Researcher: The target is cystatin cpi-2 from Brugia malayi.

Target sequence: LIHRREIPHMESKGQMQRGQVLLGGWQERSPEDNEILELLPSVLTKVNQQSNDEYHLMPIKLLNVSSQVVAGVKYKMEVQVARSECKKSASEQVNLKTCKKLEGHPDQVMTLEVWEKPWEDFLQVNILETKVLSSV

Starting minibinder: SRRRRVEAMKRWLNKLFREAIARLKGKLRSGEVTRGQYERQFAQIAAGFMDIIDSQFSHPDDQRELRAFLEGLVRELQ

Predicted structure:
Amino acid sequence: LIHRREIPHMESKGQMQRGQVLLGGWQERSPEDNEILELLPSVLTKVNQQSNDEYHLMPIKLLNVSSQVVAGVKYKMEVQVARSECKKSASEQVNLKTCKKLEGHPDQVMTLEVWEKPWEDFLQVNILETKVLSSV
Amino acid sequence: SRRRRVEAMKRWLNKLFREAIARLKGKLRSGEVTRGQYERQFAQIAAGFMDIIDSQFSHPDDQRELRAFLEGLVRELQ
């Protein structure tokens, strides 16, 4: 199969790039970017689906964020989060935008990798690290 | 629906391609890249967005429509 199937690679390019398209490296983004901030409730909903905590975590502050264009956009972000008064046991559809912070618990900082494809309502969230903030 | 997916992709292309090219033009203005480098990187960015269209949409009519949309952005921003 040295013929067409082992076609002079133009080549290797096609093979190497078939699975994913990378359009550059990571770009630092503003943590005040409104479109990214508006994504946080959906991101935290995915985080909460991966958690056995009694309460939903809610976003408190986006500390930093970078993005990379792939098929969609990947973000790497650090988000300060807190337990909310919204219990997972409540069964109602939770709206993190209206939840109140549960006092008496330290905030946490999560490092997240987020992959979004808006044209198909795809959102994937991986938790890379979680740190509990110290109280002084 | 298929139509909503295509329209959402157009909005995404319009936003992300323009942002990528604006950054590249900034590098040209600052001297970080030469004119030749700019032209090569522009082509690479455009090809990458074309590849995303082809990988994410399988209906030939949708692919053709989205490629034409992106080609319009390329002509506008070149």
């Amino acid at each position: 199969l040295i013929h067409r199937r082992e076609i002079p690679h133009m080549e290797s390019k096609g093979q190497m790039q078939r699975g994913q398209v990378l359009l550059g490296g990571w770009q630092e983004r503003s943590p005040e970017d409104n479109e990214i901030l508006e994504l946080l409730p959906s991101v935290l909903t995915k985080v909460n689906q991966q958690s056995n905590d009694e309460y939903h975590l809610m976003p408190i502050k986006l500390l930093n964020v970078s993005s990379q264009v792939v098929a969609g956009v990947k973000y790497k972000m650090e988000v300060q989060v807190a337990r909310s008064e919204c219990k997972k046991s409540a069964s109602e559809q939770v709206n993190l935008k209206t939840c109140k912070k549960l006092e008496g618990h330290p905030d946490q900082v999560m490092t997240l990798e987020v992959w979004e494809k808006p044209w198909e309502d795809f959102l994937q969230v991986n938790i890379l690290e979680t740190k509990v903030l110290s109280s002084v | 629906s298929r139509r909503r997916r295509v329209e959402a992709m157009k909005r995404w292309l319009n936003k992300l391609f323009r942002e990528a090219i604006a950054r590249l033009k900034g590098k040209l203005r600052s001297g970080e890249v030469t004119r030749g480098q700019y032209e090569r990187q522009f082509a690479q960015i455009a090809a990458g967005f074309m590849d995303i269209i082809d990988s994410q949409f399988s209906h030939p009519d949708d692919q053709r429509e989205l490629r034409a949309f992106l080609e319009g952005l390329v002509r506008e921003l070149q």

Every structure and outcome here is computed rather than measured.

Evaluate the binder mutant with A to V at position 8, Q to R at 41 and E to N at 71: better, worse or equivalent?

Modeller: Predicted to be about equivalent, so the starting design stays. A8 in helix 1 rests against target W119, and the larger valine also reaches target P118. Positions 41 and 71 make no steady contact before or after.

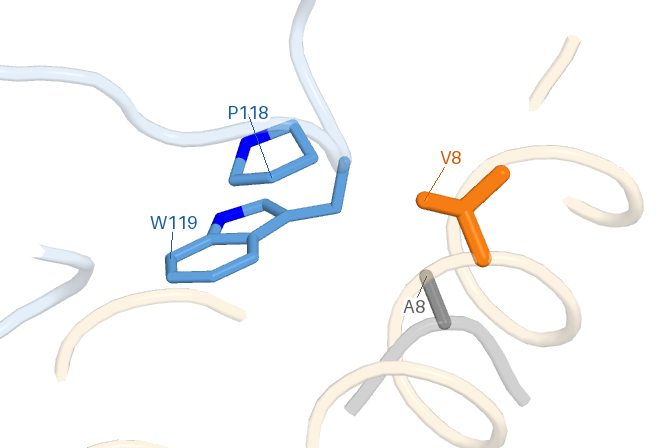
A to V at position 8, with the old side chain gray, the new one orange, and target P118 and W119 blue. Only one of the repeated predictions is pictured each time, with dashes for its possible hydrogen bonds; the text follows the consensus of the predictions, so the two can differ.

Researcher: What does Q to R at position 41, with H to N at 59, do to the strength of the complex?

Modeller: It is predicted to weaken it. Neither original residue holds the target, and the mutant cannot be placed reliably, so contacts don't explain the loss.

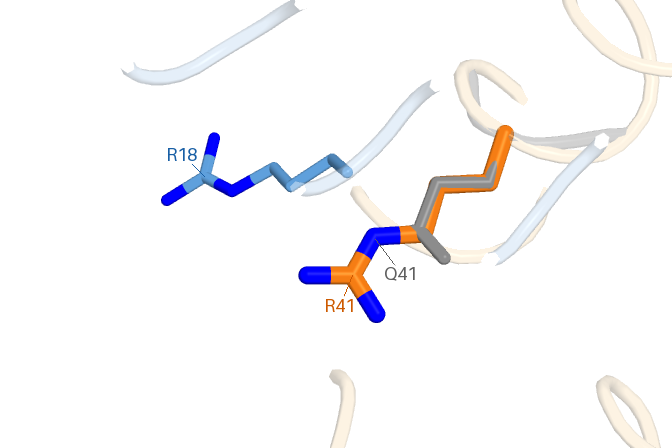
Q to R at position 41 near target R18, with the old binder laid onto the new pose.

Researcher: Does A to K at position 47, with H to D at 59, leave affinity intact?

Modeller: No, predicted affinity drops. Neither position steadily touches the target in either design. Binder K15 comes near the similarly positive target R29, but the cause is unclear.

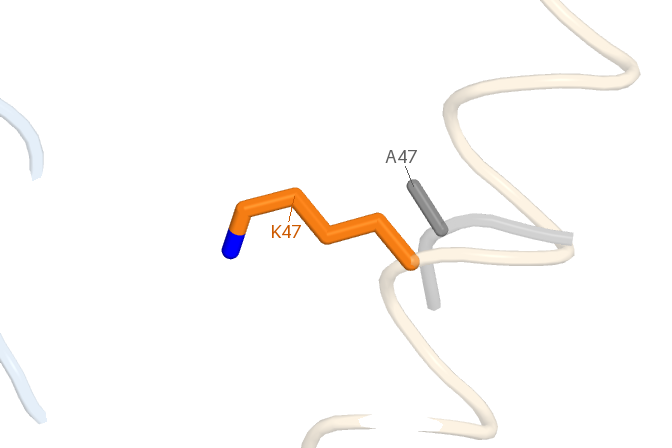
A to K at position 47, with no target residue close enough to draw.

Researcher: Could G to F at position 48, with I to Y at 52, boost binding?

Modeller: No, modelled binding falls sharply. In helix 2, I52 nestles against target V21, L23, V70 and A71, while G48 grazes the first two. Two aromatic rings may overcrowd this patch, though the mutant's placement is too uncertain to tell.

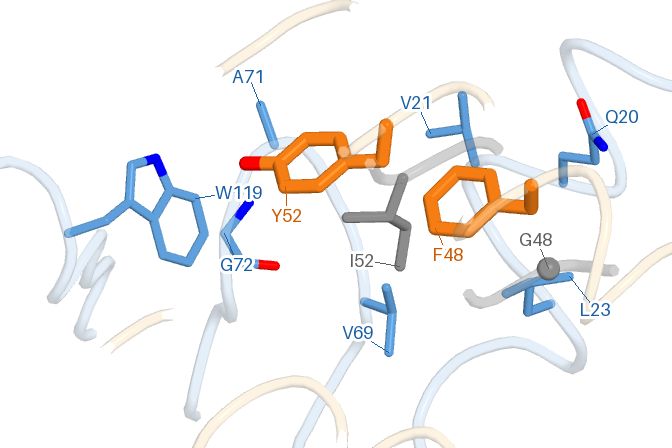
G to F at position 48 and I to Y at 52, among target residues including V21, L23 and A71.

Researcher: Is a mutant with A to V at position 8 and Y to F at 38 expected to keep, gain or lose binding?

Modeller: It is expected to gain, and becomes the best design so far. Valine again adds target P118 to its W119 contact, while position 38 stays off the interface. The binder shifts, bringing its L16 against target V69. Since valine also appeared in a neutral mutant, neither substitution earns sole credit.

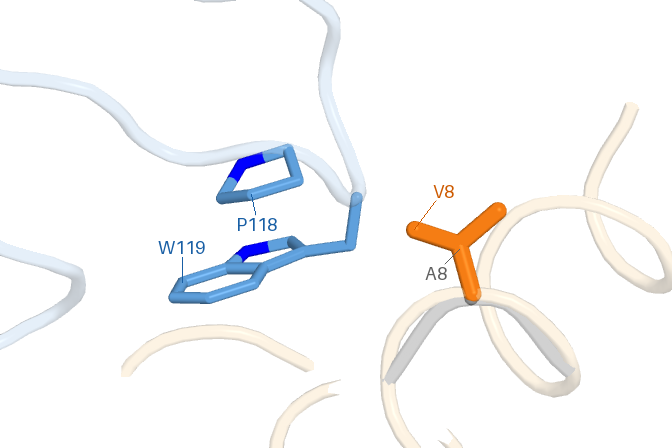
A to V at position 8 beside target P118 and W119, with the old binder laid onto the new pose.

Researcher: On that design, evaluate E to A at position 32, Q to R at 41 and Q to E at 56: better, worse or equivalent?

Modeller: Slightly worse in the prediction. E56 turns a hydrogen bond with target K117 into a salt bridge, but sits near negative target E120. R41 gains a hydrogen bond to target L23's backbone, and position 32 stays free. The binder shifts, parting its W12 from target V73 and its L16 from target V69, which may outweigh the gains.

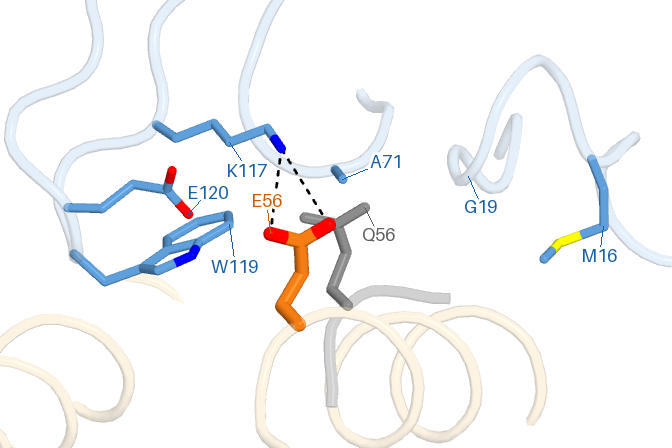
Q to E at position 56, with target residues including K117, W119 and E120.

Researcher: What does H to D at position 59 alone do to the complex?

Modeller: Nothing notable to its predicted strength, so it is not kept. This loop position has no steady contact either way. That hints that lysine at 47 caused the earlier loss, although the background differs.

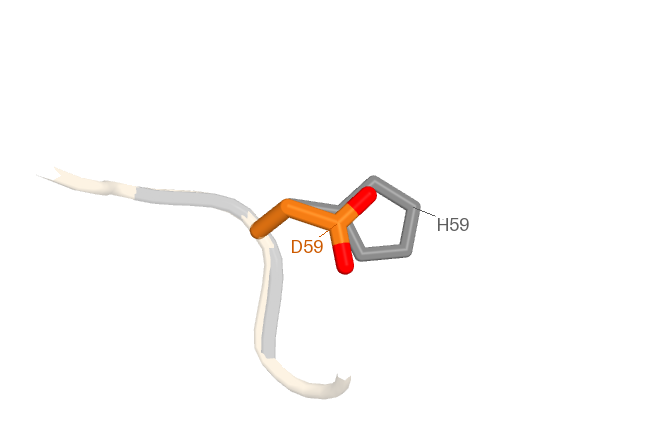
H to D at position 59, with the old binder laid onto the new pose and no target residue near enough to draw.

Researcher: Do L to W at position 16, E to A at 32 and Q to R at 41 leave affinity unchanged?

Modeller: No, predicted affinity increases, making this the best design so far. Tryptophan keeps leucine's contacts with target V69 and V73 and extends to target R29, which now forms a salt bridge with binder E19. A broad ring suits both valines and arginine's flat charged group. R41 gains a hydrogen bond to target L22's backbone, while position 32 remains free. The gain belongs to the three together.

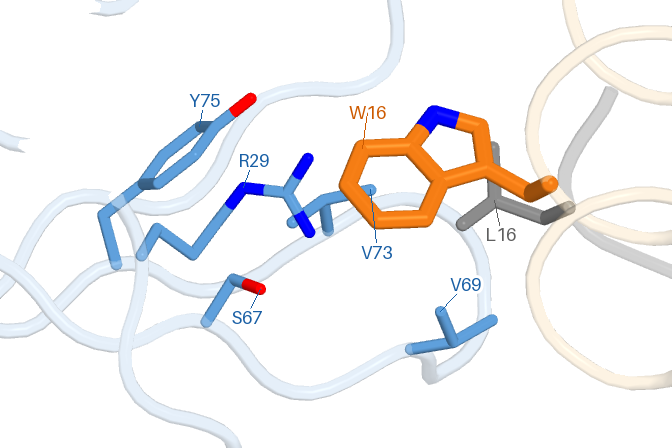
L to W at position 16, facing target R29, S67, V69, V73 and Y75.

Researcher: Could W to Q at position 16, with H to N at 59, boost binding from there?

Modeller: No, the prediction is that binding probably falls. Glutamine only brushes target V69 and V73, and target R29 loses both the ring and its salt bridge to binder E19. Position 59 still has no steady partner, so I suspect the lost packing.

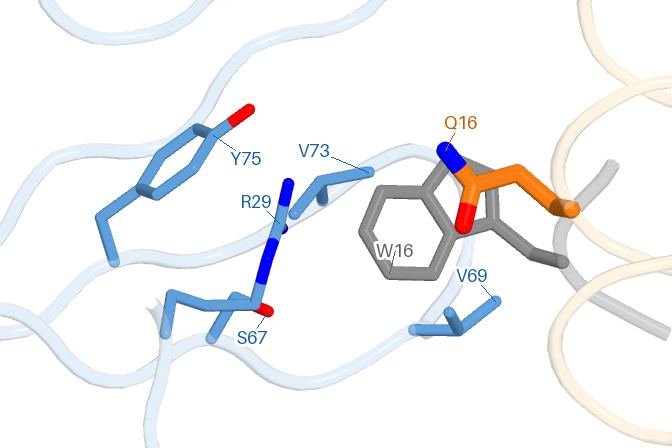
W to Q at position 16, with target residues including R29, V69 and V73.

Researcher: Should V to T at position 8 keep, gain or lose binding?

Modeller: It is expected to keep it, and valine stays. Threonine has a similar branched shape and meets the same target P118 and W119, suggesting this spot tolerates a hydroxyl.

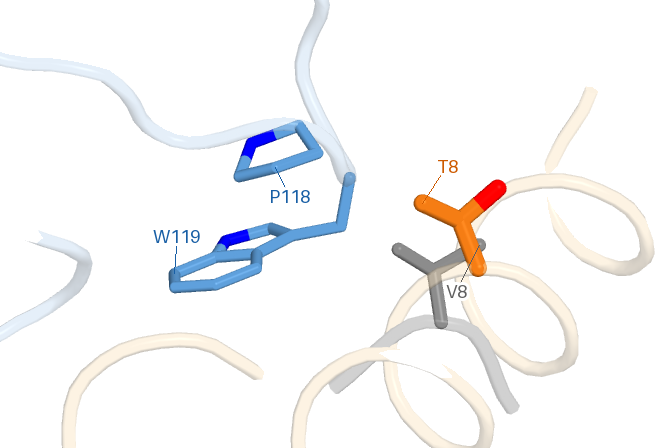
V to T at position 8 beside target P118 and W119.

Researcher: Evaluate R to H at position 23 with A to W at 47: better, worse or equivalent?

Modeller: Predicted to be far worse. Histidine still touches target Q27 but loses arginine's hydrogen bond to it. A47 skims target I7, whereas tryptophan lies against target M10. Binder R4 also loses a salt bridge with target D121. Either the lost polar bonds or the added bulk could be responsible.

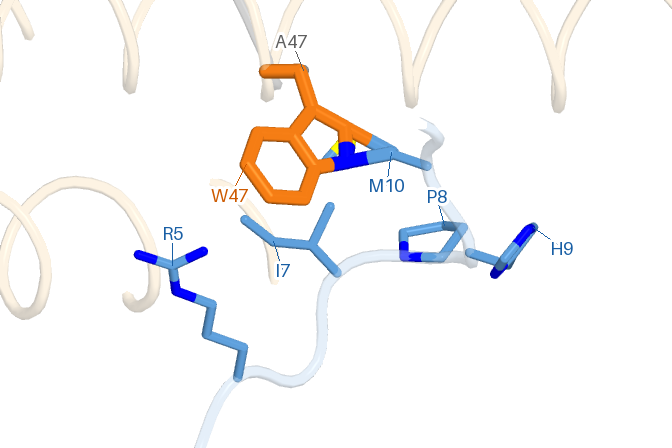
A to W at position 47 near target residues including I7 and M10, with the old binder laid onto the new pose.

Researcher: What do K to L at position 15 and R to W at 41 do to the complex?

Modeller: They weaken it greatly in the prediction. Leucine cannot replace lysine's salt bridge with target E35 and hardly reaches it. W41 leans on target L22 but gives up arginine's backbone hydrogen bond. The binder shifts, and its F49 leaves target L23. New hydrophobic contacts apparently fail to repay these losses.

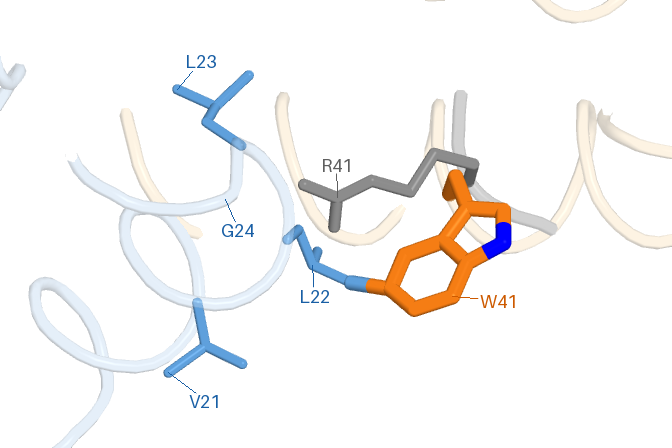
R to W at position 41 beside target V21, L22, L23 and G24.

Researcher: Does W to Q at position 16, with E to R at 71, leave affinity intact?

Modeller: No, computed affinity drops. Glutamine again scarcely meets target V69 and V73, and the bridge from binder E19 to target R29 disappears. Position 71 in helix 3 stays off the interface. Both glutamine mutants point toward the ring's value, though neither isolates it.

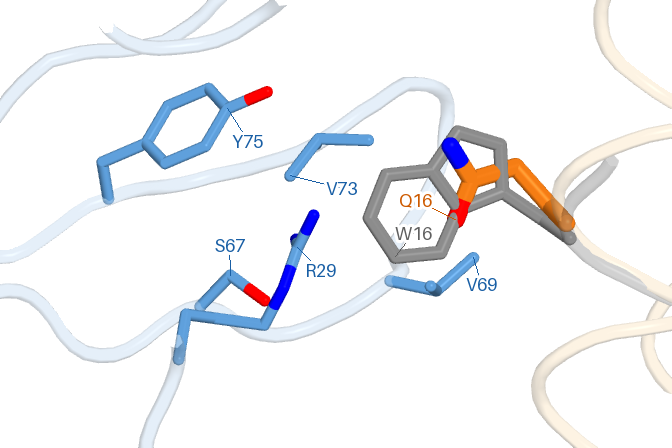
W to Q at position 16, facing target R29, S67, V69, V73 and Y75.

Researcher: Could Q to L at position 78 boost binding?

Modeller: No, predicted binding stays about level, so glutamine remains. The binder's last residue makes no lasting target contact in either form.

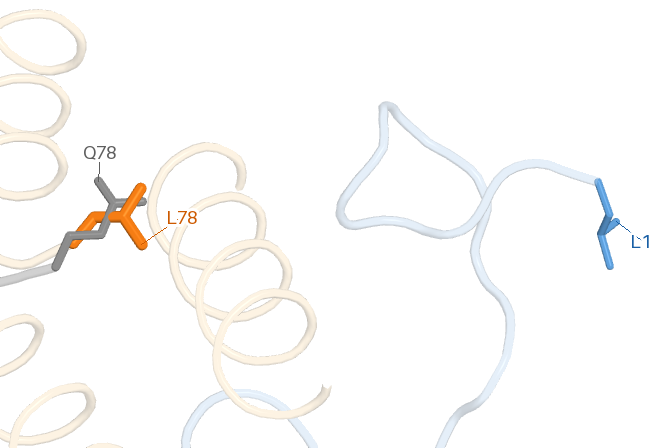
Q to L at position 78, with target L1.

Researcher: Is Q to E at position 56 alone expected to keep, gain or lose binding?

Modeller: It is expected to gain, and is kept. Like glutamine, glutamate lies against target A71 and W119. It also replaces the hydrogen bond to target K117 with a salt bridge and adds a hydrogen bond to W119, apparently outweighing repulsion from target E120. The earlier E56 mutant differs from this one only in having leucine at 16, which supports tryptophan there.

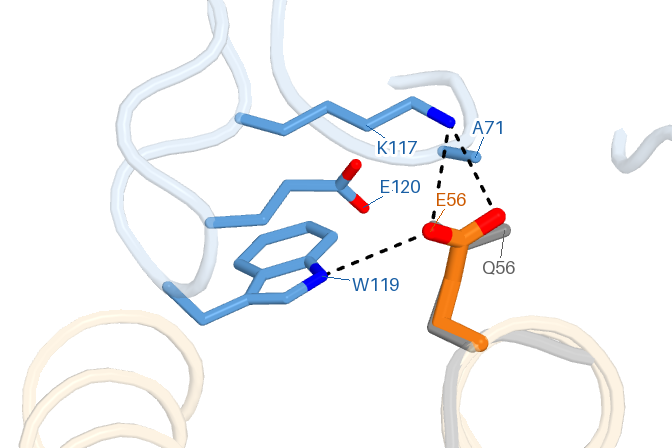
Q to E at position 56 among target A71, K117, W119 and E120.

Researcher: Which design is best overall?

Modeller: That last mutant, predicted to bind far better than the start, with a confidently modelled interface. It carries V8, W16, A32, F38, R41 and E56.

Final sequence: SRRRRVEVMKRWLNKWFREAIARLKGKLRSGAVTRGQFERRFAQIAAGFMDIIDSEFSHPDDQRELRAFLEGLVRELQ

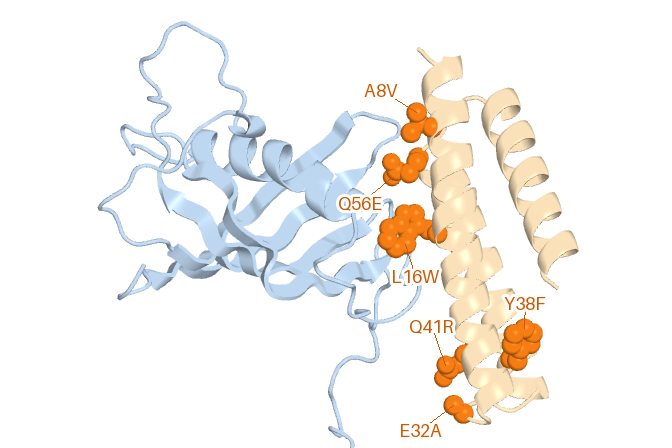
The final complex, with the target pale blue, the binder pale orange and side chains that differ from the start as orange spheres.

Researcher: What does this target want from a binder?

Modeller: The predictions favor enclosing target W119 with binder R5, V8, M9, W12, E56 and F57, with valine or threonine serving at 8. They also favor hydrophobic cover for target V69 to V73, from aromatic W12, W16 and F49 and aliphatic I52 on the binder.

Around that core, they favor complementary charges: binder K15 with target E35, binder E19 with target R29, and binder E56 with target K117. Binder R23 rests on target Q27.

They argue against glutamine at 16, paired aromatics at 48 and 52, large residues at 47, and giving up the polar contacts of binder K15, R23 or R41, although each warning comes from combined substitutions.